# Mutations in a minibinder against a Micrococcales toxin

Target, a Micrococcales toxin or possibly one domain of it: MSITWSSAAGKHGIARDEVIFAMSRAHLVVDPFGPRRAGRLRPPALYIGPSRSGTLEILAMHEPPRHIFVFHVMRLRHSTAAAVGYEGEGT

Starting binder: MRPRRLEDFSPEERAEFRGALAEALPAERLMALLGSGRRADRPASGIRVRLRESSGGRATVVVTDPDGRTYEVEVPAEIARAFLADLRQ

Co-folded model of the target and the binder:
């Protein structure tokens, strides 16, 4: 298992260990995040999980065989929670 | 020689592109766009996606809602062109 981080994943100043913790302890995982359609590219997975910086939203691509590419990390936005029916804001 | 497809870019280049989209779009638009495959029709619900090319190998991906709201994100032109080609398949 390897994890690669896009430049955007650090944009909001959340440390990588916080992201790993949030993913491992996620309150909700939406995989796939988005409709699956005919095609080869897998949609990303969304993680909503806890951190010392608050509840996080995290987007990652799962690239076979055992690679994870984290490309988006920030505090959970209301629009994201609403889009996936998540009720536990701020925790 | 054929135009590049998203699958022809490195995982890192694709992640950077998807990260740029995720920063610019509300989650519902992101869900519609990132779930599409090469055989998918255009995004559901009347979302329009077009490209406005700039100098220096940059382009702007312009996403328009059925309501006419627009969201713009500047990205490298090559991967933006590949993204649109995949959406239109």
């Amino acid at each position: 298992m390897s994890i690669t981080w896009s430049s955007a994943a650090g944009k909001h100043g959340i440390a990588r260990d916080e992201v790993i913790f949030a993913m491992s302890r996620a309150h909700l995982v939406v995989d796939p995040f988005g409709p699956r359609r005919a095609g080869r590219l897998r949609p990303p997975a969304l993680y909503i999980g806890p951190s010392r910086s608050g509840t996080l939203e995290i987007l990652a691509m799962h690239e076979p065989p055992r690679h994870i590419f984290v490309f988006h990390v920030m505090r959970l936005r209301h629009s994201t929670a609403a889009a996936v029916g998540y009720e536990g804001e701020g925790t | 020689m054929r135009p590049r497809r998203l699958e022809d870019f490195s995982p890192e280049e694709r992640a950077e592109f998807r990260g740029a989209l995720a920063e610019a779009l509300p989650a519902e638009r992101l869900m519609a766009l990132l779930g599409s495959g090469r055989r998918a029709d255009r995004p559901a619900s009347g979302i329009r996606v077009r490209l406005r090319e700039s100098s220096g190998g940059r382009a702007t991906v312009v996403v328009t809602d059925p309501d006419g709201r627009t969201y713009e994100v500047e990205v490298p032109a090559e991967i933006a062109r590949a993204f649109l080609a995949d959406l239109r398949q």

All structures and binding effects described here were predicted by computation, not measured.

(1) R14F and E23D changed the binder's first helix, where Arg14 formed a salt bridge with target Glu63, and Glu23 paired with target Lys11 and hydrogen-bonded to target His12 and His72. This variant was predicted to bind more weakly than the running best, the starting design. It had no reliable pose. Phenylalanine cannot form a salt bridge and aspartate has less reach than glutamate, so either may have contributed.

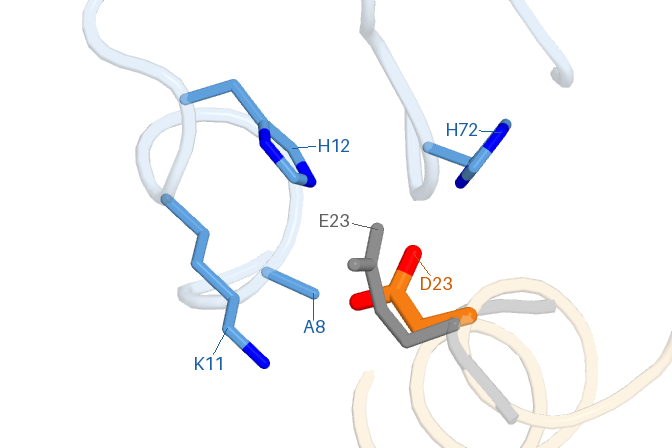
E23D overlaid on the earlier pose near target Lys11, His12 and His72, with the old side chain gray, the new one orange and target residues blue. These views use one predicted model apiece and draw its polar contacts as dashes; only those that persist from model to model count as bonds in the text.

(2) A22L enlarged a first-helix alanine resting on target His72, and A40T altered a loop residue with no lasting target contact. With these mutations, the modelled complex weakened. The binder could not be placed with confidence, possibly because leucine needed more room than there was beside target His72.

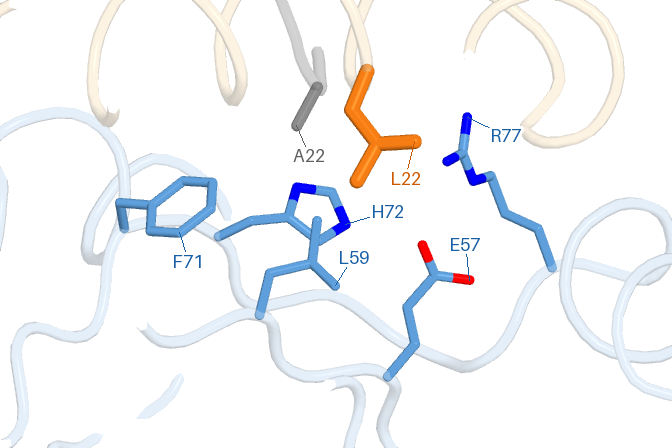
A22L near target Leu59, Phe71 and His72.

(3) A27P and M31R lay in the second helix, where Ala27 touched target Thr80 and Met31 lay against target Phe33 and Ala83. Edited this way, the starting binder was expected to hold the target less strongly. Its position was uncertain, leaving no contacts to explain the result.

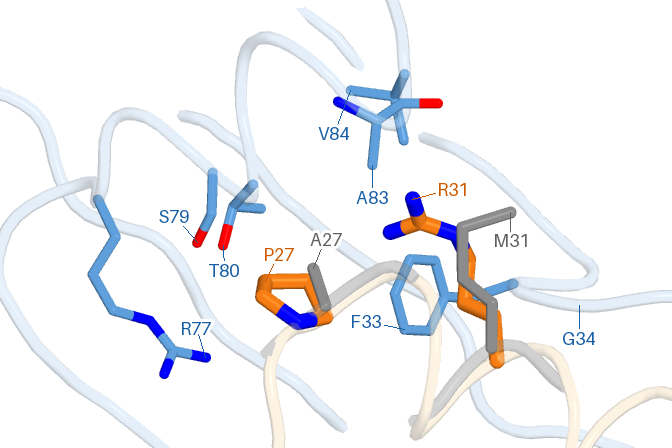
A27P and M31R overlaid on the earlier pose near target Phe33, Thr80 and Ala83.

(4) E23Q neutralized the glutamate facing target Lys11, His12 and His72, while R58Y changed a strand residue with no persistent target contact. The pair appeared detrimental to predicted binding. No dependable pose emerged. Glutamine can hydrogen-bond but cannot form a salt bridge, which suggested that the charge mattered, although R58Y was not tested separately.

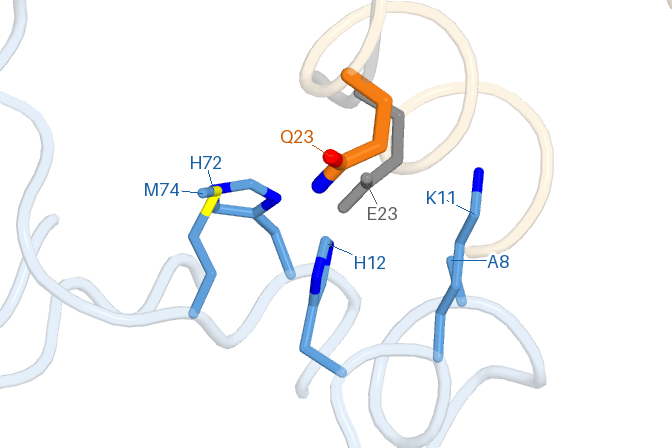
E23Q overlaid on the earlier pose near target Lys11, His12 and His72.

(5) E23K reversed that glutamate's charge, and D86Q replaced a third-helix aspartate that grazed target Leu41. Modelling suggested that the binder lost affinity. The pose was again unresolved, and repulsion between the new lysine and target Lys11 was a plausible cause. The starting design remained the running best.

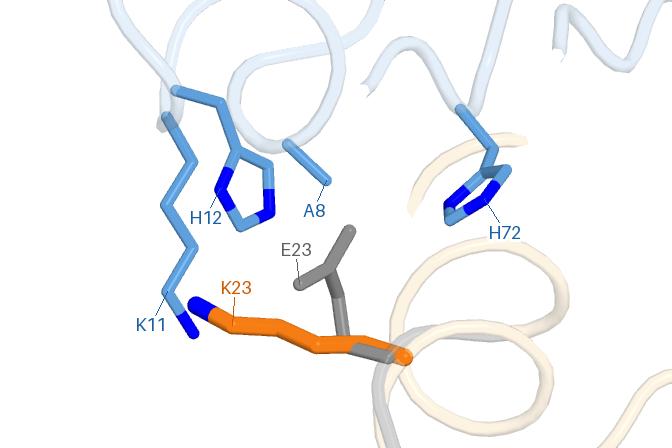
E23K overlaid on the earlier pose near target Lys11, His12 and His72.

(6) E7K replaced a loop glutamate salt-bridged to target Arg40, and R18Y replaced a first-helix arginine lying on target Met61 and Phe71. The predicted result was a large improvement, and both mutations entered the running best. Lys7 rested on target Leu41, while Tyr18 kept the arginine's partners and added target Pro44. Binder Pro11 reached target Glu63 and binder Ala22 reached target Phe71, though binder Glu23 stopped packing against target His12. An aromatic ring probably suited the nonpolar patch better than a charged group, but the two mutations' contributions were not separated.

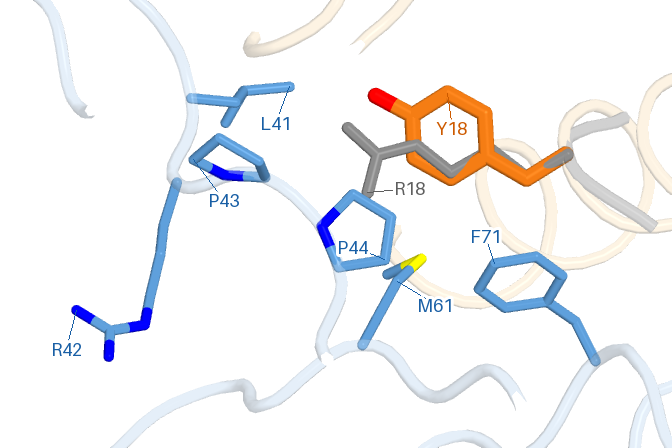
R18Y near target Pro44, Met61 and Phe71.

(7) A15N and A27L enlarged two alanines, which touched target Phe69 from the first helix and target Thr80 from the second. Against the new running best, the variant was predicted to bind more weakly. Asn15 added contacts with target Ser6, Met61 and Phe71 and a hydrogen bond to the target Val70 backbone. Leu27 added target Phe33 and Leu59, and binder Ser36 made a backbone hydrogen bond to target Arg40. However, binder Lys7 left target Leu41, binder Pro11 left target Glu63, and binder Leu25 lost its backbone hydrogen bond to target Arg77. The added bulk may have disturbed the fit elsewhere.

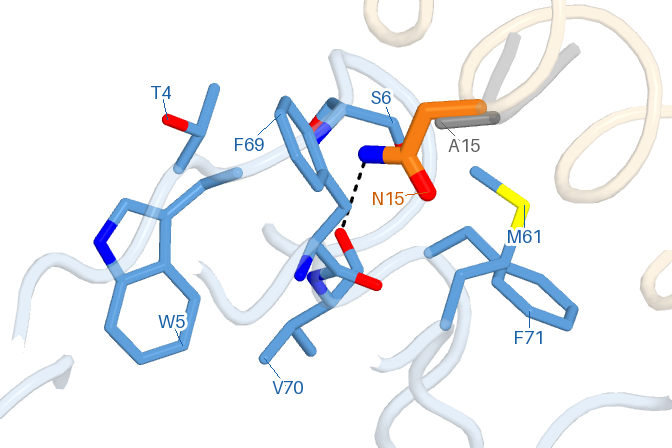
A15N near target Ser6, Met61, Phe69, Val70 and Phe71.

(8) A22T and E23M changed neighbors in the first helix. Ala22 lay on target Phe71 and His72, and Glu23 touched target Lys11 while hydrogen-bonding to target His12 and His72. Owing to the pair, the computed complex weakened greatly. Both new residues met target Ala8, and Thr22 hydrogen-bonded to the target Phe71 backbone, but the lysine and histidine contacts disappeared. Binder Glu12 also lost target Phe69, and binder Leu25 lost target Arg77. Methionine probably could not replace a carboxylate at this polar site.

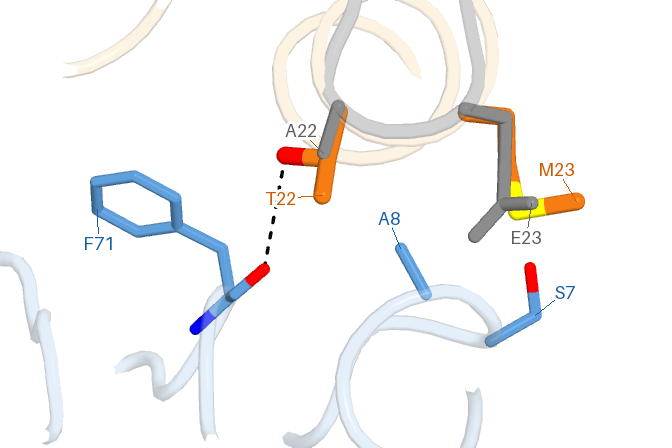
A22T and E23M near target Ser7, Ala8 and Phe71, with the earlier binder overlaid on the new pose.

(9) A15V put a branched side chain in place of the alanine on target Phe69, and R88E reversed a third-helix charge with no stable target partner. So modified, the binder was expected to bind much less strongly. Val15 touched target Ser6, Met61, Phe69 and Phe71, and Glu88 brushed target Arg40. Binder Pro11, Glu12 and Leu25 lost target Glu63, Phe69 and Arg77, respectively. As with asparagine, a larger residue at position 15 may have kept the helix from seating closely.

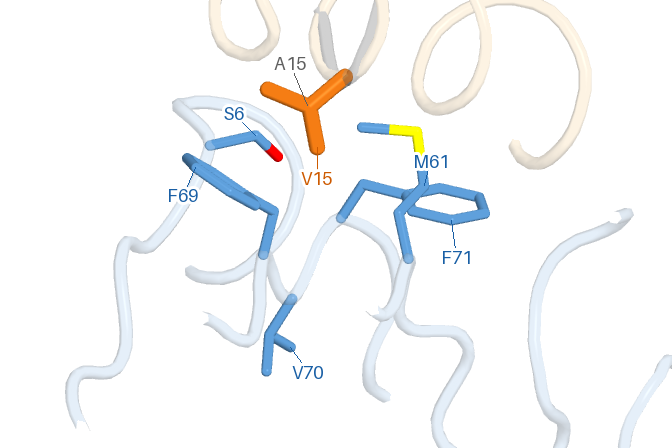
A15V near target Ser6, Met61, Phe69 and Phe71.

(10) A27P and M31R were tried again, now alongside Lys7 and Tyr18. Ala27 had touched target Thr80, and Met31 target Phe33 and Ala83. Here the pair appeared beneficial to predicted binding and was carried into the running best. Pro27 lay against target Arg77, Ser79 and Thr80, while Arg31 stayed on target Phe33 and hydrogen-bonded to the target Ala83 backbone. Binder Ala22 lost target Phe71, and binder Leu25 lost its bond to target Arg77. Proline is often tolerated at the start of a helix, and arginine combines a nonpolar stem with a hydrogen-bonding tip. The contrast with variant 3 suggested that these features paid off only once the binder was better anchored elsewhere.

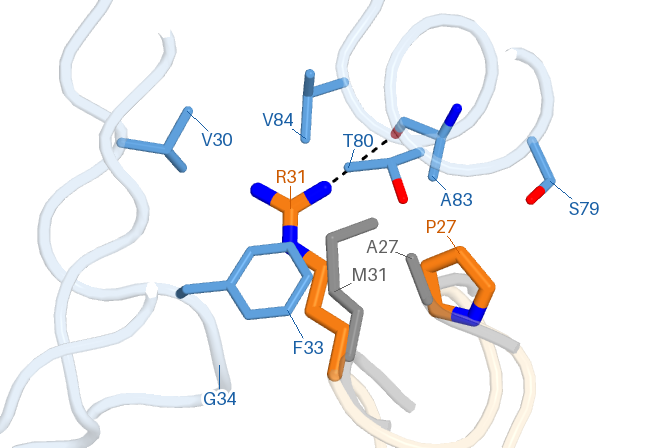
A27P and M31R near target Phe33, Ser79, Thr80 and Ala83.

(11) A32R replaced a second-helix alanine that skimmed target Pro35, and L34I replaced a loop leucine resting on target Pro44. Modelling suggested that the binder retained about the same affinity, and the running best was unchanged. Each new residue kept its predecessor's contact. Position 32 was probably too peripheral to matter, and isoleucine offered a nonpolar surface much like leucine's.

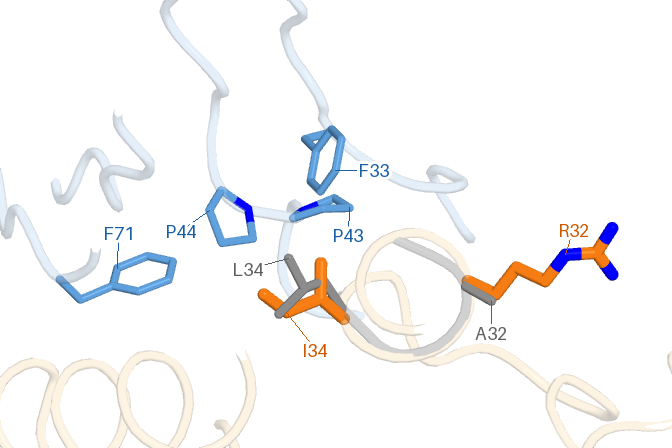
A32R and L34I, shown with target Phe33, Pro43 and Pro44.

(12) A15G removed the methyl group touching target Phe69, and P27E replaced the proline against target Arg77, Ser79 and Thr80. The computed outcome was a large setback. No trustworthy pose was found. Glycine tends to destabilize helices, and glutamate lacks proline's compact ring, so either could have loosened the fit.

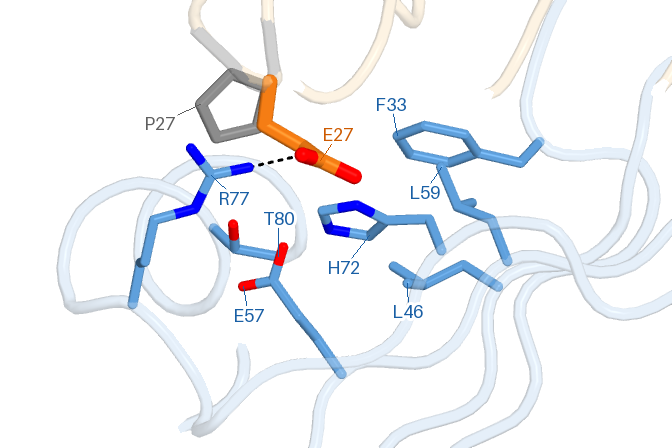
P27E near target Phe33, Leu59, Arg77 and Thr80.

(13) A15G was next paired with A22S, changing the alanines on target Phe69 and His72. The variant was predicted to bind far more weakly than the running best. Ser22 kept its contact with target His72 and added a hydrogen bond to it, but Gly15 only grazed target Ser6, Met61, Phe69 and Phe71, and binder Pro11 lost target Phe69. The new bond apparently did not offset looser packing or the loss of two helix-favoring alanines.

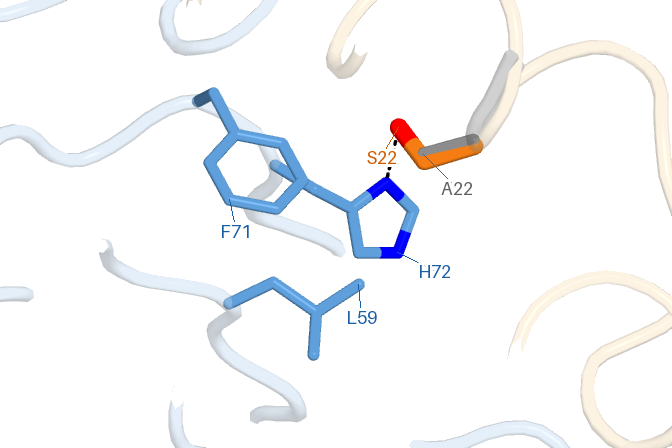
A22S near target Leu59, Phe71 and His72.

(14) E12N and E16L removed two acidic residues from the first helix. Glu12 lay on target Phe69, while Glu16 touched target Ser6 and Ser7 and hydrogen-bonded to the latter's side chain and backbone. With both mutations, the modelled complex weakened sharply. Its geometry was uncertain. Leucine's side chain cannot accept hydrogen bonds, a likely cost, though the shorter Asn12 may also have contributed.

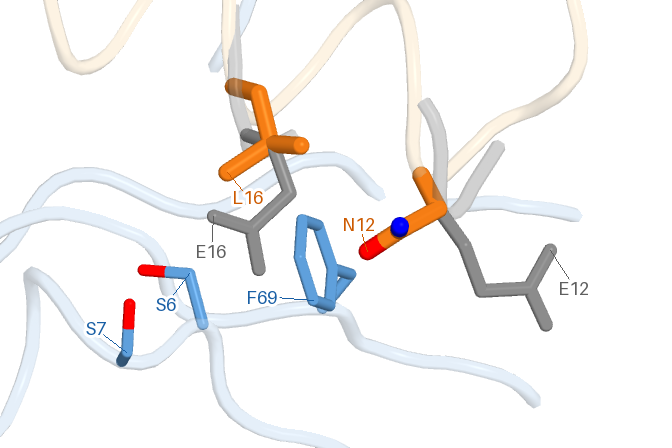
E12N and E16L near target Ser6, Ser7 and Phe69.

(15) E16K reversed the charge of the glutamate bonded to target Ser7, and L30V shortened a second-helix leucine in light contact with target Phe33 and Leu59. This binder was expected to bind much less strongly. It adopted no well-defined pose. Like leucine, lysine cannot accept a hydrogen bond from a backbone amide, consistent with a need for an acceptor at position 16, although L30V remained a possible cause.

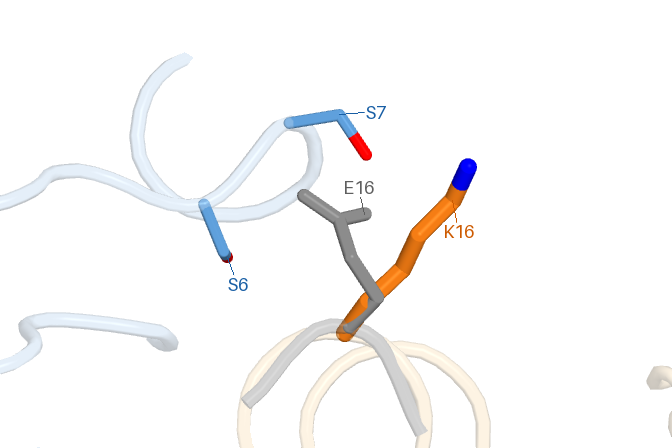
E16K overlaid on the earlier pose near target Ser6 and Ser7.

(16) L30N and L34H made two leucines polar, the first at the edge of target Phe33 and Leu59 and the second on target Pro44. The pair appeared strongly detrimental to predicted binding. The binder's placement was unreliable. Given that isoleucine had been tolerated at position 34, this region probably favored nonpolar side chains.

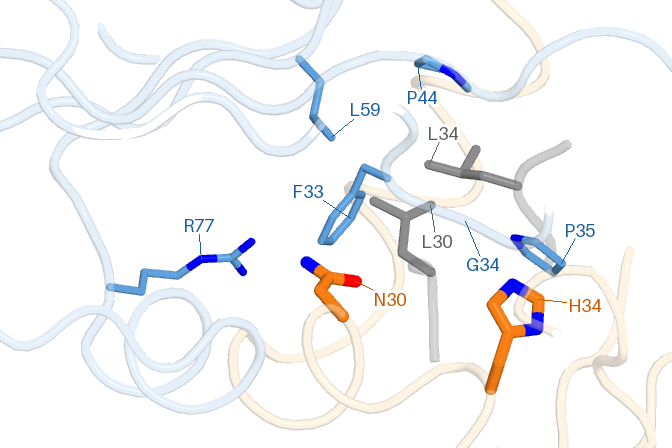
L30N and L34H overlaid on the earlier pose near target Phe33, Pro44 and Leu59.

(17) P11D replaced the first-helix proline touching target Glu63 and Phe69, and R31A truncated the arginine that lay on target Phe33 and bonded to the target Ala83 backbone. Modelling suggested that the binder lost much of its affinity. The pose shifted, with Asp11 keeping only target Phe69 and Ala31 only target Phe33. Binder Arg14 and Tyr18 gained target Phe69, and binder Ala15 gained target Ser6. Binder Lys7 and Arg14 left target Leu41, and binder Glu12 left target Phe69. Repulsion between Asp11 and target Glu63, the missing backbone bond, or both may have been responsible.

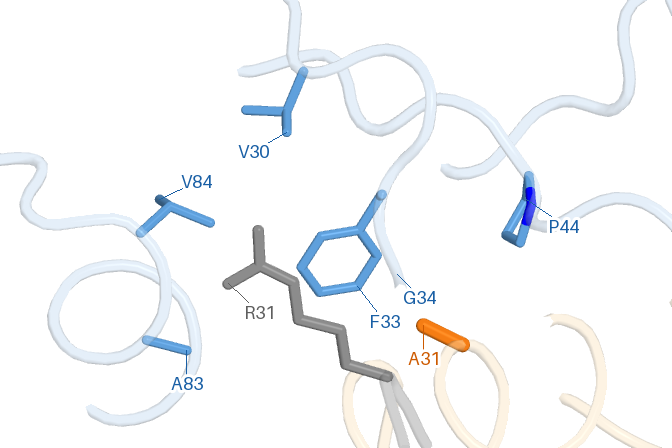
R31A near target Phe33 and Ala83.

The best design overall was variant 10, carrying E7K, R18Y, A27P and M31R. It had a confidently modelled interface and was predicted to bind far better than the starting design.

Final binder: MRPRRLKDFSPEERAEFYGALAEALPPERLRALLGSGRRADRPASGIRVRLRESSGGRATVVVTDPDGRTYEVEVPAEIARAFLADLRQ

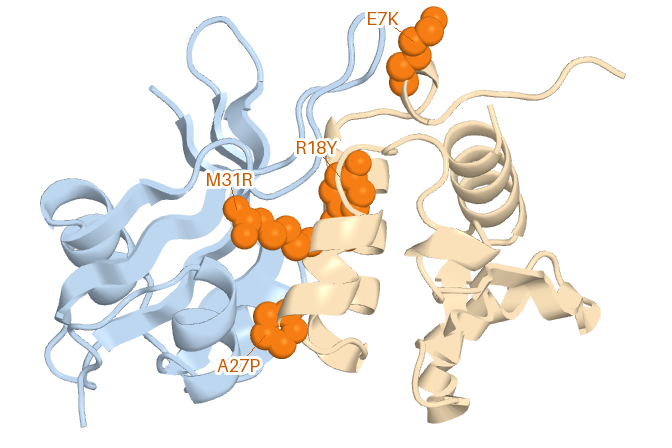
The final complex, with the target pale blue, the binder pale orange and the side chains that differ from the start shown as orange spheres.

Because mutations came in pairs, the preferences at individual positions remained inferences. The predictions favored an interface carried mainly by the binder's first helix, with aromatic Tyr18 on target Pro44, Met61 and Phe71, flanked by small alanines at 15 and 22. Binder Pro11 and Glu12 covered target Phe69. The favored polar anchors were binder Arg14 at target Glu63, binder Glu16 at target Ser7, and binder Glu23 at target Lys11 and His12.

Beyond that helix, the predictions favored binder Lys7 beside target Leu41, leucine at 30, and leucine or isoleucine at 34 against target Pro44. With Lys7 and Tyr18 present, they also favored compact Pro27 at target Thr80 and a long hydrogen-bond donor, Arg31, reaching past target Phe33 to the target Ala83 backbone. They argued against replacing the glutamates at 16 and 23, changing the alanines at 15 and 22, making 30 and 34 polar, or placing an acid near target Glu63. Extra contacts at a mutated position did not by themselves signal better predicted binding, particularly when contacts elsewhere were lost.